User: The target is a bacterial RNA-binding protein, with this sequence: MNFIPAGKTLHDLTFSLAGSKYKELVILAFGWKMLLGELLAERTSLRKLEKNILFVSVKNNIWMQELVLRKSEIIKDVKRKYNIQLKNIIFSLDWANNEK
The starting minibinder is: EMDLFDLLFEFEKRDEEGQEKTLDELMKELKNKSAKPTEIKKLENTLKSARKHYTEELKKAKNEEEKKIIKEEYRNAWFYAFLALLILLEEKQ

Expert: All structures and binding effects discussed here are computed predictions, not experimental measurements.

User: Would a variant with E to N at binder position 91 outcompete the starting design for the target?

Expert: Yes, it is predicted to win, and it becomes the parent. E91, on helix 4, only grazes the target's L17, while N91 grazes both L17 and Y22. Such light contacts explain little, though removing a negative charge beside this hydrophobic patch may help.

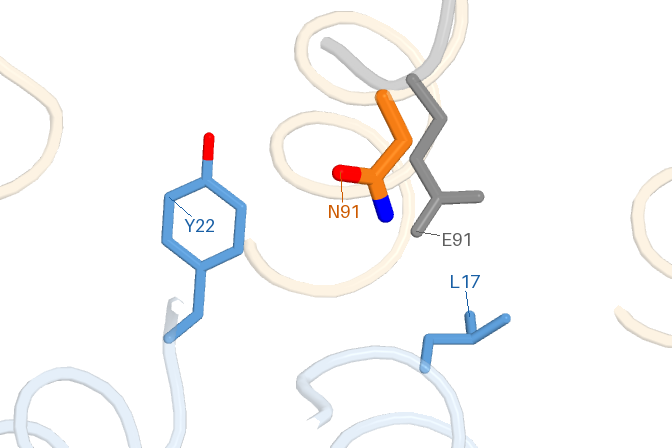
E to N at position 91 near the target's L17 and Y22, with the old side chain gray, the new one orange and target residues blue. These views use one predicted model apiece and draw its polar contacts as dashes; the description keeps to bonds found in a majority of the models.

User: Is a variant with K to R at position 13 and L to V at position 47 worth pursuing for binding?

Expert: No, it is predicted to bind far worse, so the parent stays. Neither original residue holds a lasting contact with the target. R13, on helix 1, now brushes the target's E42 and W95, and V47, on helix 3, brushes its L10. The binder's Y80 also loses the target's G7. These small changes do not account for so large a drop.

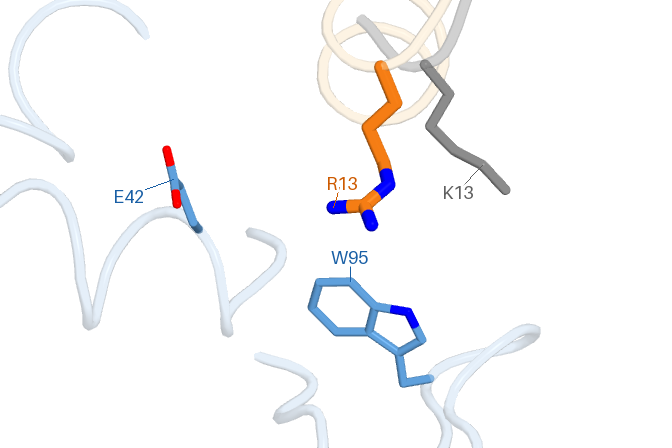
K to R at position 13, with the target's E42 and W95.

User: I need a binder at least as good as the parent. Does T to I at position 46, with L to E at position 88, clear that bar?

Expert: No, it falls far short in the predictions and is dropped. On helix 3, T46 rests against the target's A6, T9 and L10, and I46 keeps only T9 and L10. On helix 4, L88 lies against the target's L17, which E88 hardly reaches. The binder's E39 loses L17 too. Replacing a hydrophobic partner of L17 with a carboxylate is a plausible cost, but either substitution could contribute.

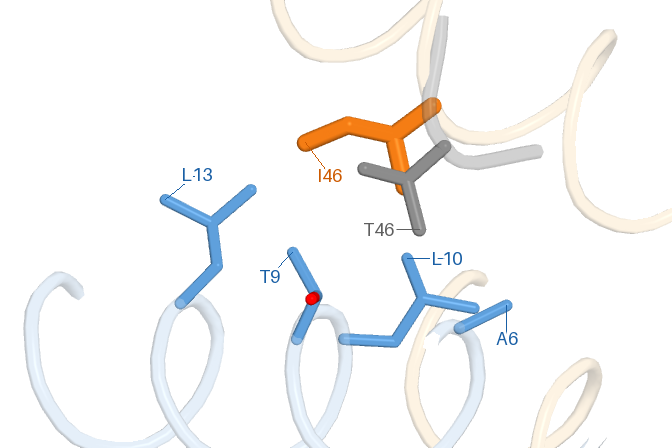
T to I at position 46, with the target's A6, T9, L10 and L13.

User: Is binding enhanced by L to M at position 4?

Expert: Yes, predicted binding is enhanced, and this variant is the new parent. Both side chains reach from helix 1 to the target's Y22 and L25. With the partners unchanged, one inference is that the longer, more flexible methionine fits better between the aromatic ring and the leucine.

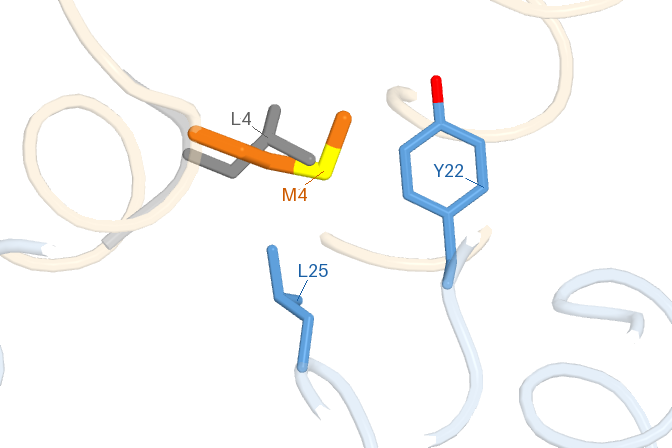
L to M at position 4, with the target's Y22 and L25.

User: Is F to E at position 5, together with E to K at position 73, likely to hurt the interaction?

Expert: Yes, it is predicted to hurt badly, and neither substitution is kept. In the parent, F5 on helix 1 nestles among the target's L25, A29, L46, R47, K48 and L49, while E73 on helix 4 touches its I4. The variant cannot be placed reliably on the target, so its contacts are unknown. A charge in the largely nonpolar site of F5 is the likelier problem, although the reversal at position 73 may add to it.

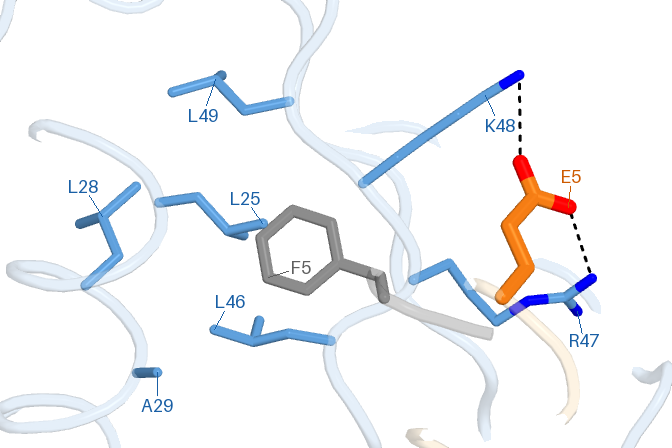
F to E at position 5, with the target's L25, L28, A29 and L46 through L49.

User: Would L to A at position 43 plus F to K at position 79 outcompete the parent?

Expert: Yes, the modelled variant comes out ahead, and both substitutions carry forward. On helix 3, L43 leans on the target's L13, which A43 only skims. On helix 4, F79 covers the target's A29 and F30, whereas K79 lies along F30 and hydrogen bonds to the backbone of A29. Lysine suits such a spot, having a hydrocarbon stem and a polar tip. Nearby, the binder's T46 gains the target's L13 and Y80 gains side-chain contact with T14, while L83 loses T14 and L25. Neither substitution can be credited alone.

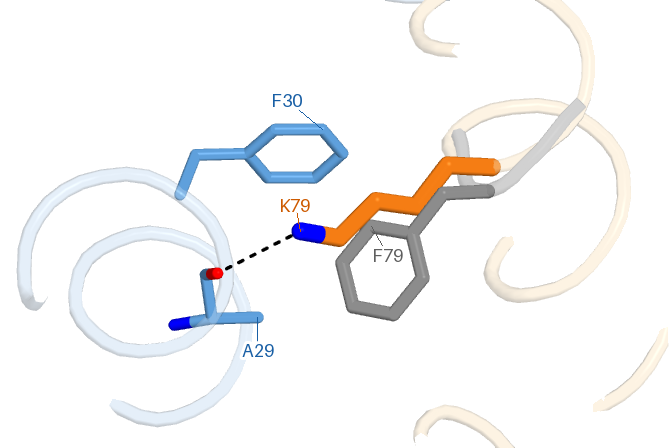
F to K at position 79, with the target's A29 and F30.

User: Is H to Y at position 53, with A to V at position 77, worth pursuing?

Expert: Not for binding, which is predicted to be about the same, so the parent stands. Position 53, on helix 3, makes no consistent contact with either side chain. On helix 4, A77 lightly touches the target's G7 and L10, and the larger V77 presses against I4, A6 and L10. Extra contact need not mean a better design.

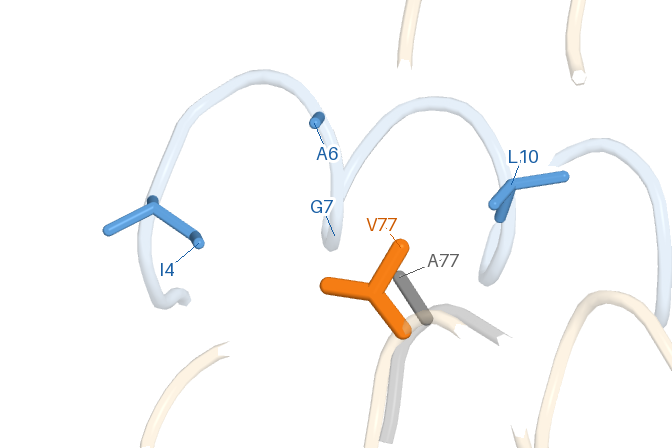
A to V at position 77, with the target's I4, A6, G7 and L10.

User: Does A to E at position 77, with Y to N at position 80, at least match the parent?

Expert: No, its predicted binding falls well below, and it is set aside. E77 puts a charge against the target's G7 and L10. Y80, also on helix 4, spreads over the target's L10, H11, T14 and F30. N80 retains the backbone hydrogen bond to T14 and the other partners, but no longer sits against T14. Losing the broad ring and crowding a carboxylate against leucine could both be costly.

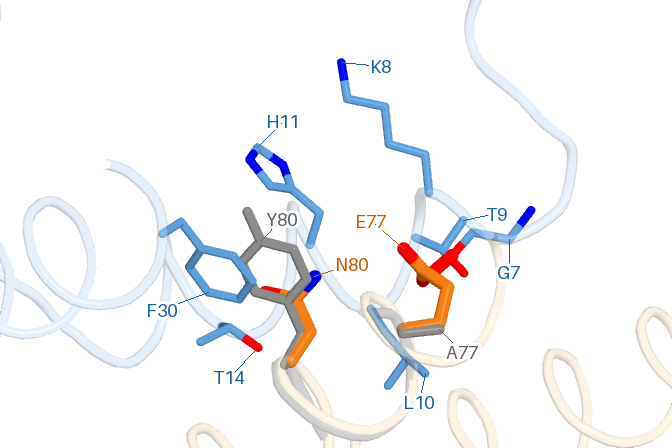
Y to N at position 80 and A to E at position 77, with the target's G7 through H11, T14 and F30.

User: Is binding enhanced by A to V at position 77 combined with I to L at position 87?

Expert: No, it is diminished in the predictions, and the parent is retained. This time V77 meets the target's I4 and G7. On helix 4, I87 fits against the target's L17, A18 and Y22, and L87 adds T14. The binder's E90 gains a hydrogen bond to Y22, but its K42 and T46 both lose the target's L13. Since V77 also appears in an evenly matched variant, suspicion falls on leucine's different branching, though that is not isolated.

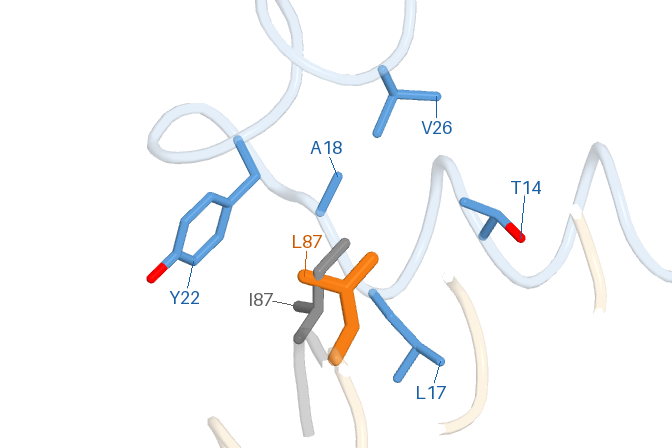
I to L at position 87, with the target's T14, L17, A18, Y22 and V26.

User: Are F to P at position 5 and A to I at position 50 likely to hurt the interaction?

Expert: Yes, severe harm is predicted, and both are discarded. No dependable bound arrangement emerges. Proline removes the ring that fills the site around the target's L25, A29 and L46, and it can distort a helix. A50, on helix 3, already touches the target's L10, so isoleucine may be too bulky there.

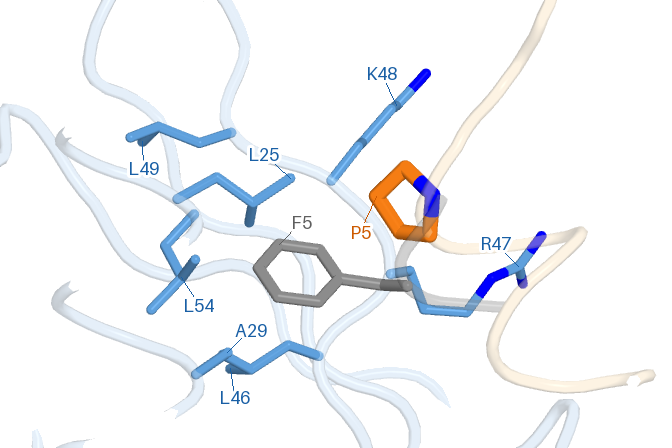
F to P at position 5, with the target's L25, A29, L46 through L49 and L54.

User: Would F to I at position 5, with E to S at position 90, outcompete the parent?

Expert: No, it is expected to lose by a wide margin, leaving the parent in place. I5 holds the target's A29 and L46 but gives up L25, R47, K48 and L49. On helix 4, E90 rests on the target's Y22, which S90 scarcely reaches. The hydrogen bond from the binder's K79 also disappears. Hydrophobicity alone seems insufficient at position 5, although every variant replacing F5 carries a second substitution.

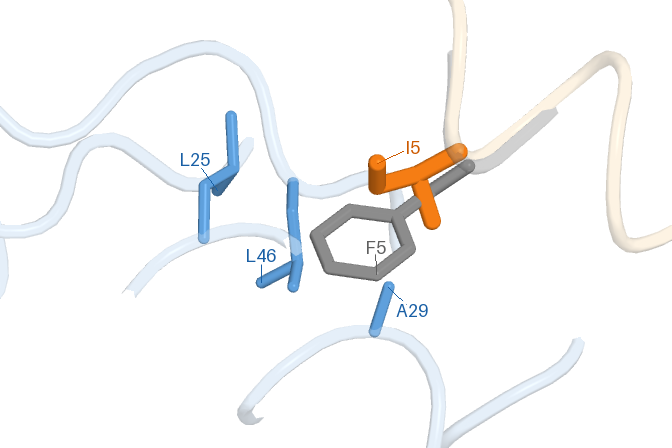
F to I at position 5, with the old binder laid onto the new pose beside the target's L25, A29 and L46.

User: Is K to H at position 42 worth pursuing?

Expert: Not for binding, as the prediction is essentially unchanged, and K42 stays. The lysine, on helix 3, lies against the target's L13, and histidine makes only glancing contact. That interaction appears to matter little.

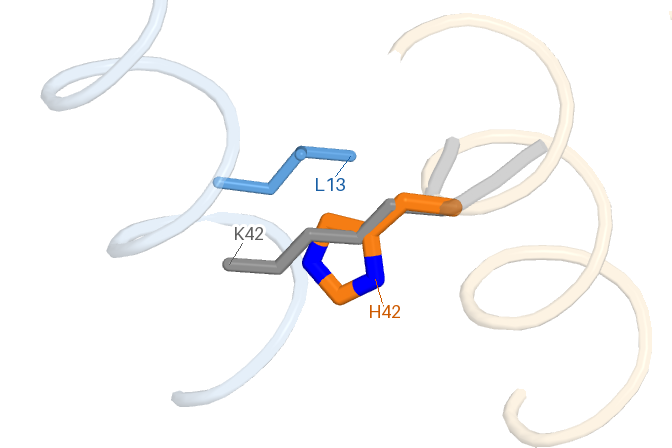
K to H at position 42, with the target's L13.

User: Does L to F at position 8, with L to M at position 88, meet the parent's standard?

Expert: Yes, it is predicted to surpass it, and it takes over as parent. On helix 1, L8 just skims the target's A29, while F8 settles against A29 and F30. The neighboring F9 shifts from the target's S45 to A29 and L46. M88 keeps the leucine's contact with the target's L17, and the binder's E39 regains L17. Fuller coverage of the nonpolar patch by F8 is an attractive explanation, but M88 may share the credit.

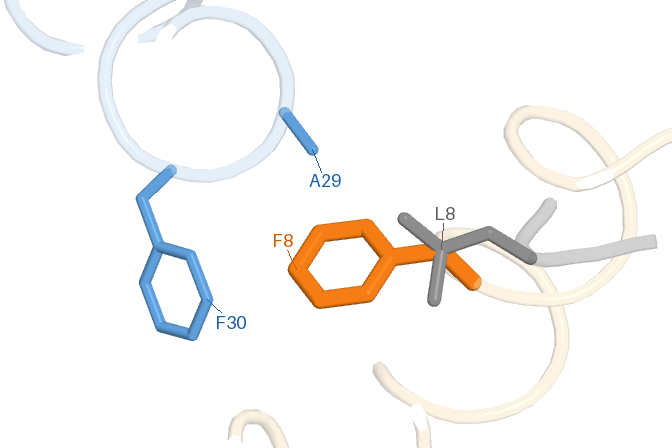
L to F at position 8, with the target's A29 and F30.

User: Is binding enhanced by M to K at position 2 and T to A at position 46?

Expert: No, modelled binding is diminished, so neither is adopted. Position 2, in a loop, forms no persistent contact in either form. T46 spans the target's T9, L10 and L13, whereas A46 reaches only L10, which may explain the loss. Helix 1 contacts also change: the binder's M4 loses the target's L25, and F5 trades R47 and K48 for V26.

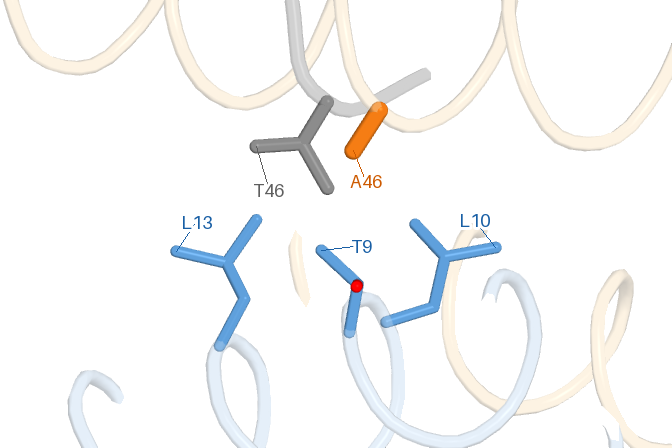
T to A at position 46, with the target's T9, L10 and L13.

User: Is A to V at position 50 likely to hurt the interaction?

Expert: Yes, a large loss is predicted, and alanine stays. In this parent, A50 sits lightly against the target's A6 and L10, and V50 presses on both. The helix 1 contacts change as in the previous variant. Here the substitution acts alone, suggesting that the gap is too tight for a branched side chain, which also fits the isoleucine result.

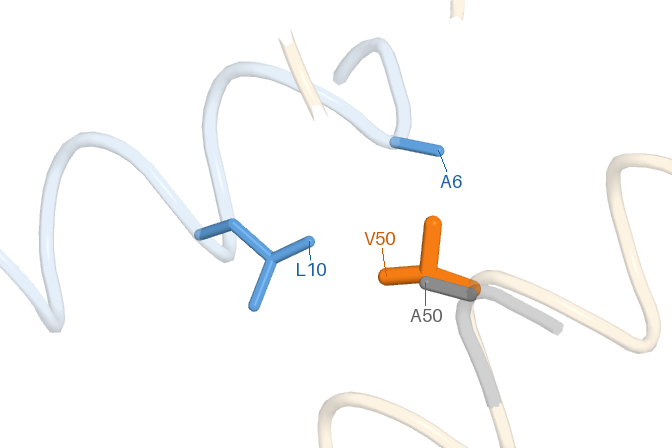
A to V at position 50, with the target's A6 and L10.

User: Would E to P at position 39, with N to T at position 76, outcompete the parent?

Expert: No, it is predicted to lose, and the parent remains. E39, on helix 3, lies against the target's L17, while P39 leaves it and only brushes L13. On helix 4, N76 and T76 both just graze the target's F30. The lost L17 contact or proline's backbone constraint could be responsible. Much the same helix 1 changes recur, so they are probably not specific to these substitutions.

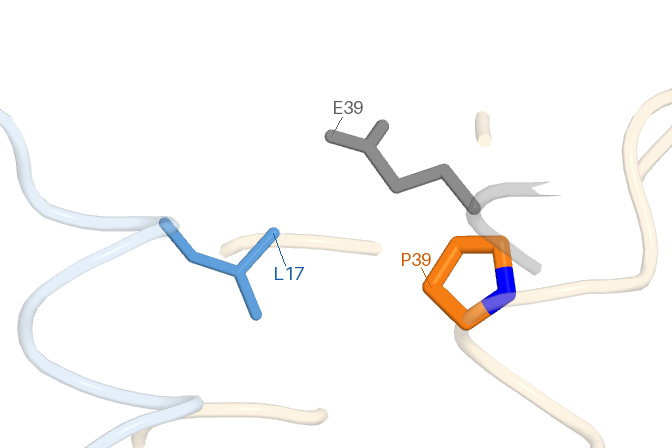
E to P at position 39, with the target's L17.

User: Which design is best overall, and what does this target want from a binder?

Expert: The best carries L to M at position 4, L to F at 8, L to A at 43, F to K at 79, L to M at 88 and E to N at 91. It is predicted to bind far better than the start, with a confidently modelled interface.

Its sequence is: EMDMFDLFFEFEKRDEEGQEKTLDELMKELKNKSAKPTEIKKAENTLKSARKHYTEELKKAKNEEEKKIIKEEYRNAWKYAFLALLIMLENKQ

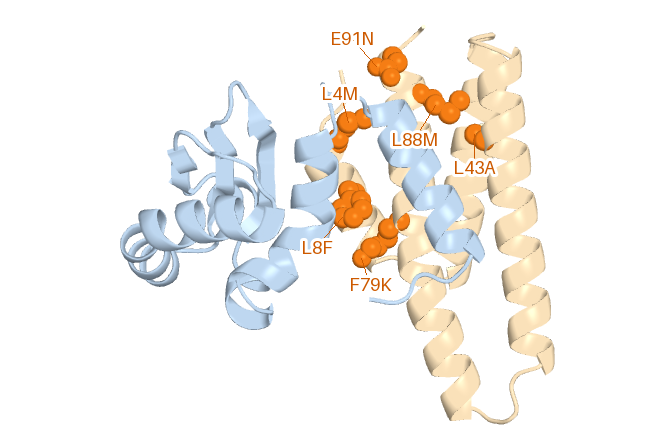
The final complex, with the target pale blue, the binder pale orange and side chains that differ from the start as orange spheres.

The predictions favor well-fitted hydrophobic coverage of the target's helices. On binder helix 1, that means methionine at position 4 against the target's Y22 and L25, and aromatic rings at 5, 8 and 9 around its A29, F30 and L46. The binder's D6 adds a salt bridge to the target's R47.

On helix 4, the favored design keeps the Y80 ring over the target's L10, H11, T14 and F30, nonpolar L83 against V26 and F30, and I87 and M88 against L17. Lysine is accommodated at position 79, and neutral asparagine beats glutamate at 91. Helix 3 appears to need modest side chains near the target's L10, with threonine at 46 and alanine at 50.

The predictions argue against enlarging position 50 and, less directly because the evidence comes from paired substitutions, against replacing F5 or Y80, putting glutamate at 77 or 88, or introducing proline into the contacting helices.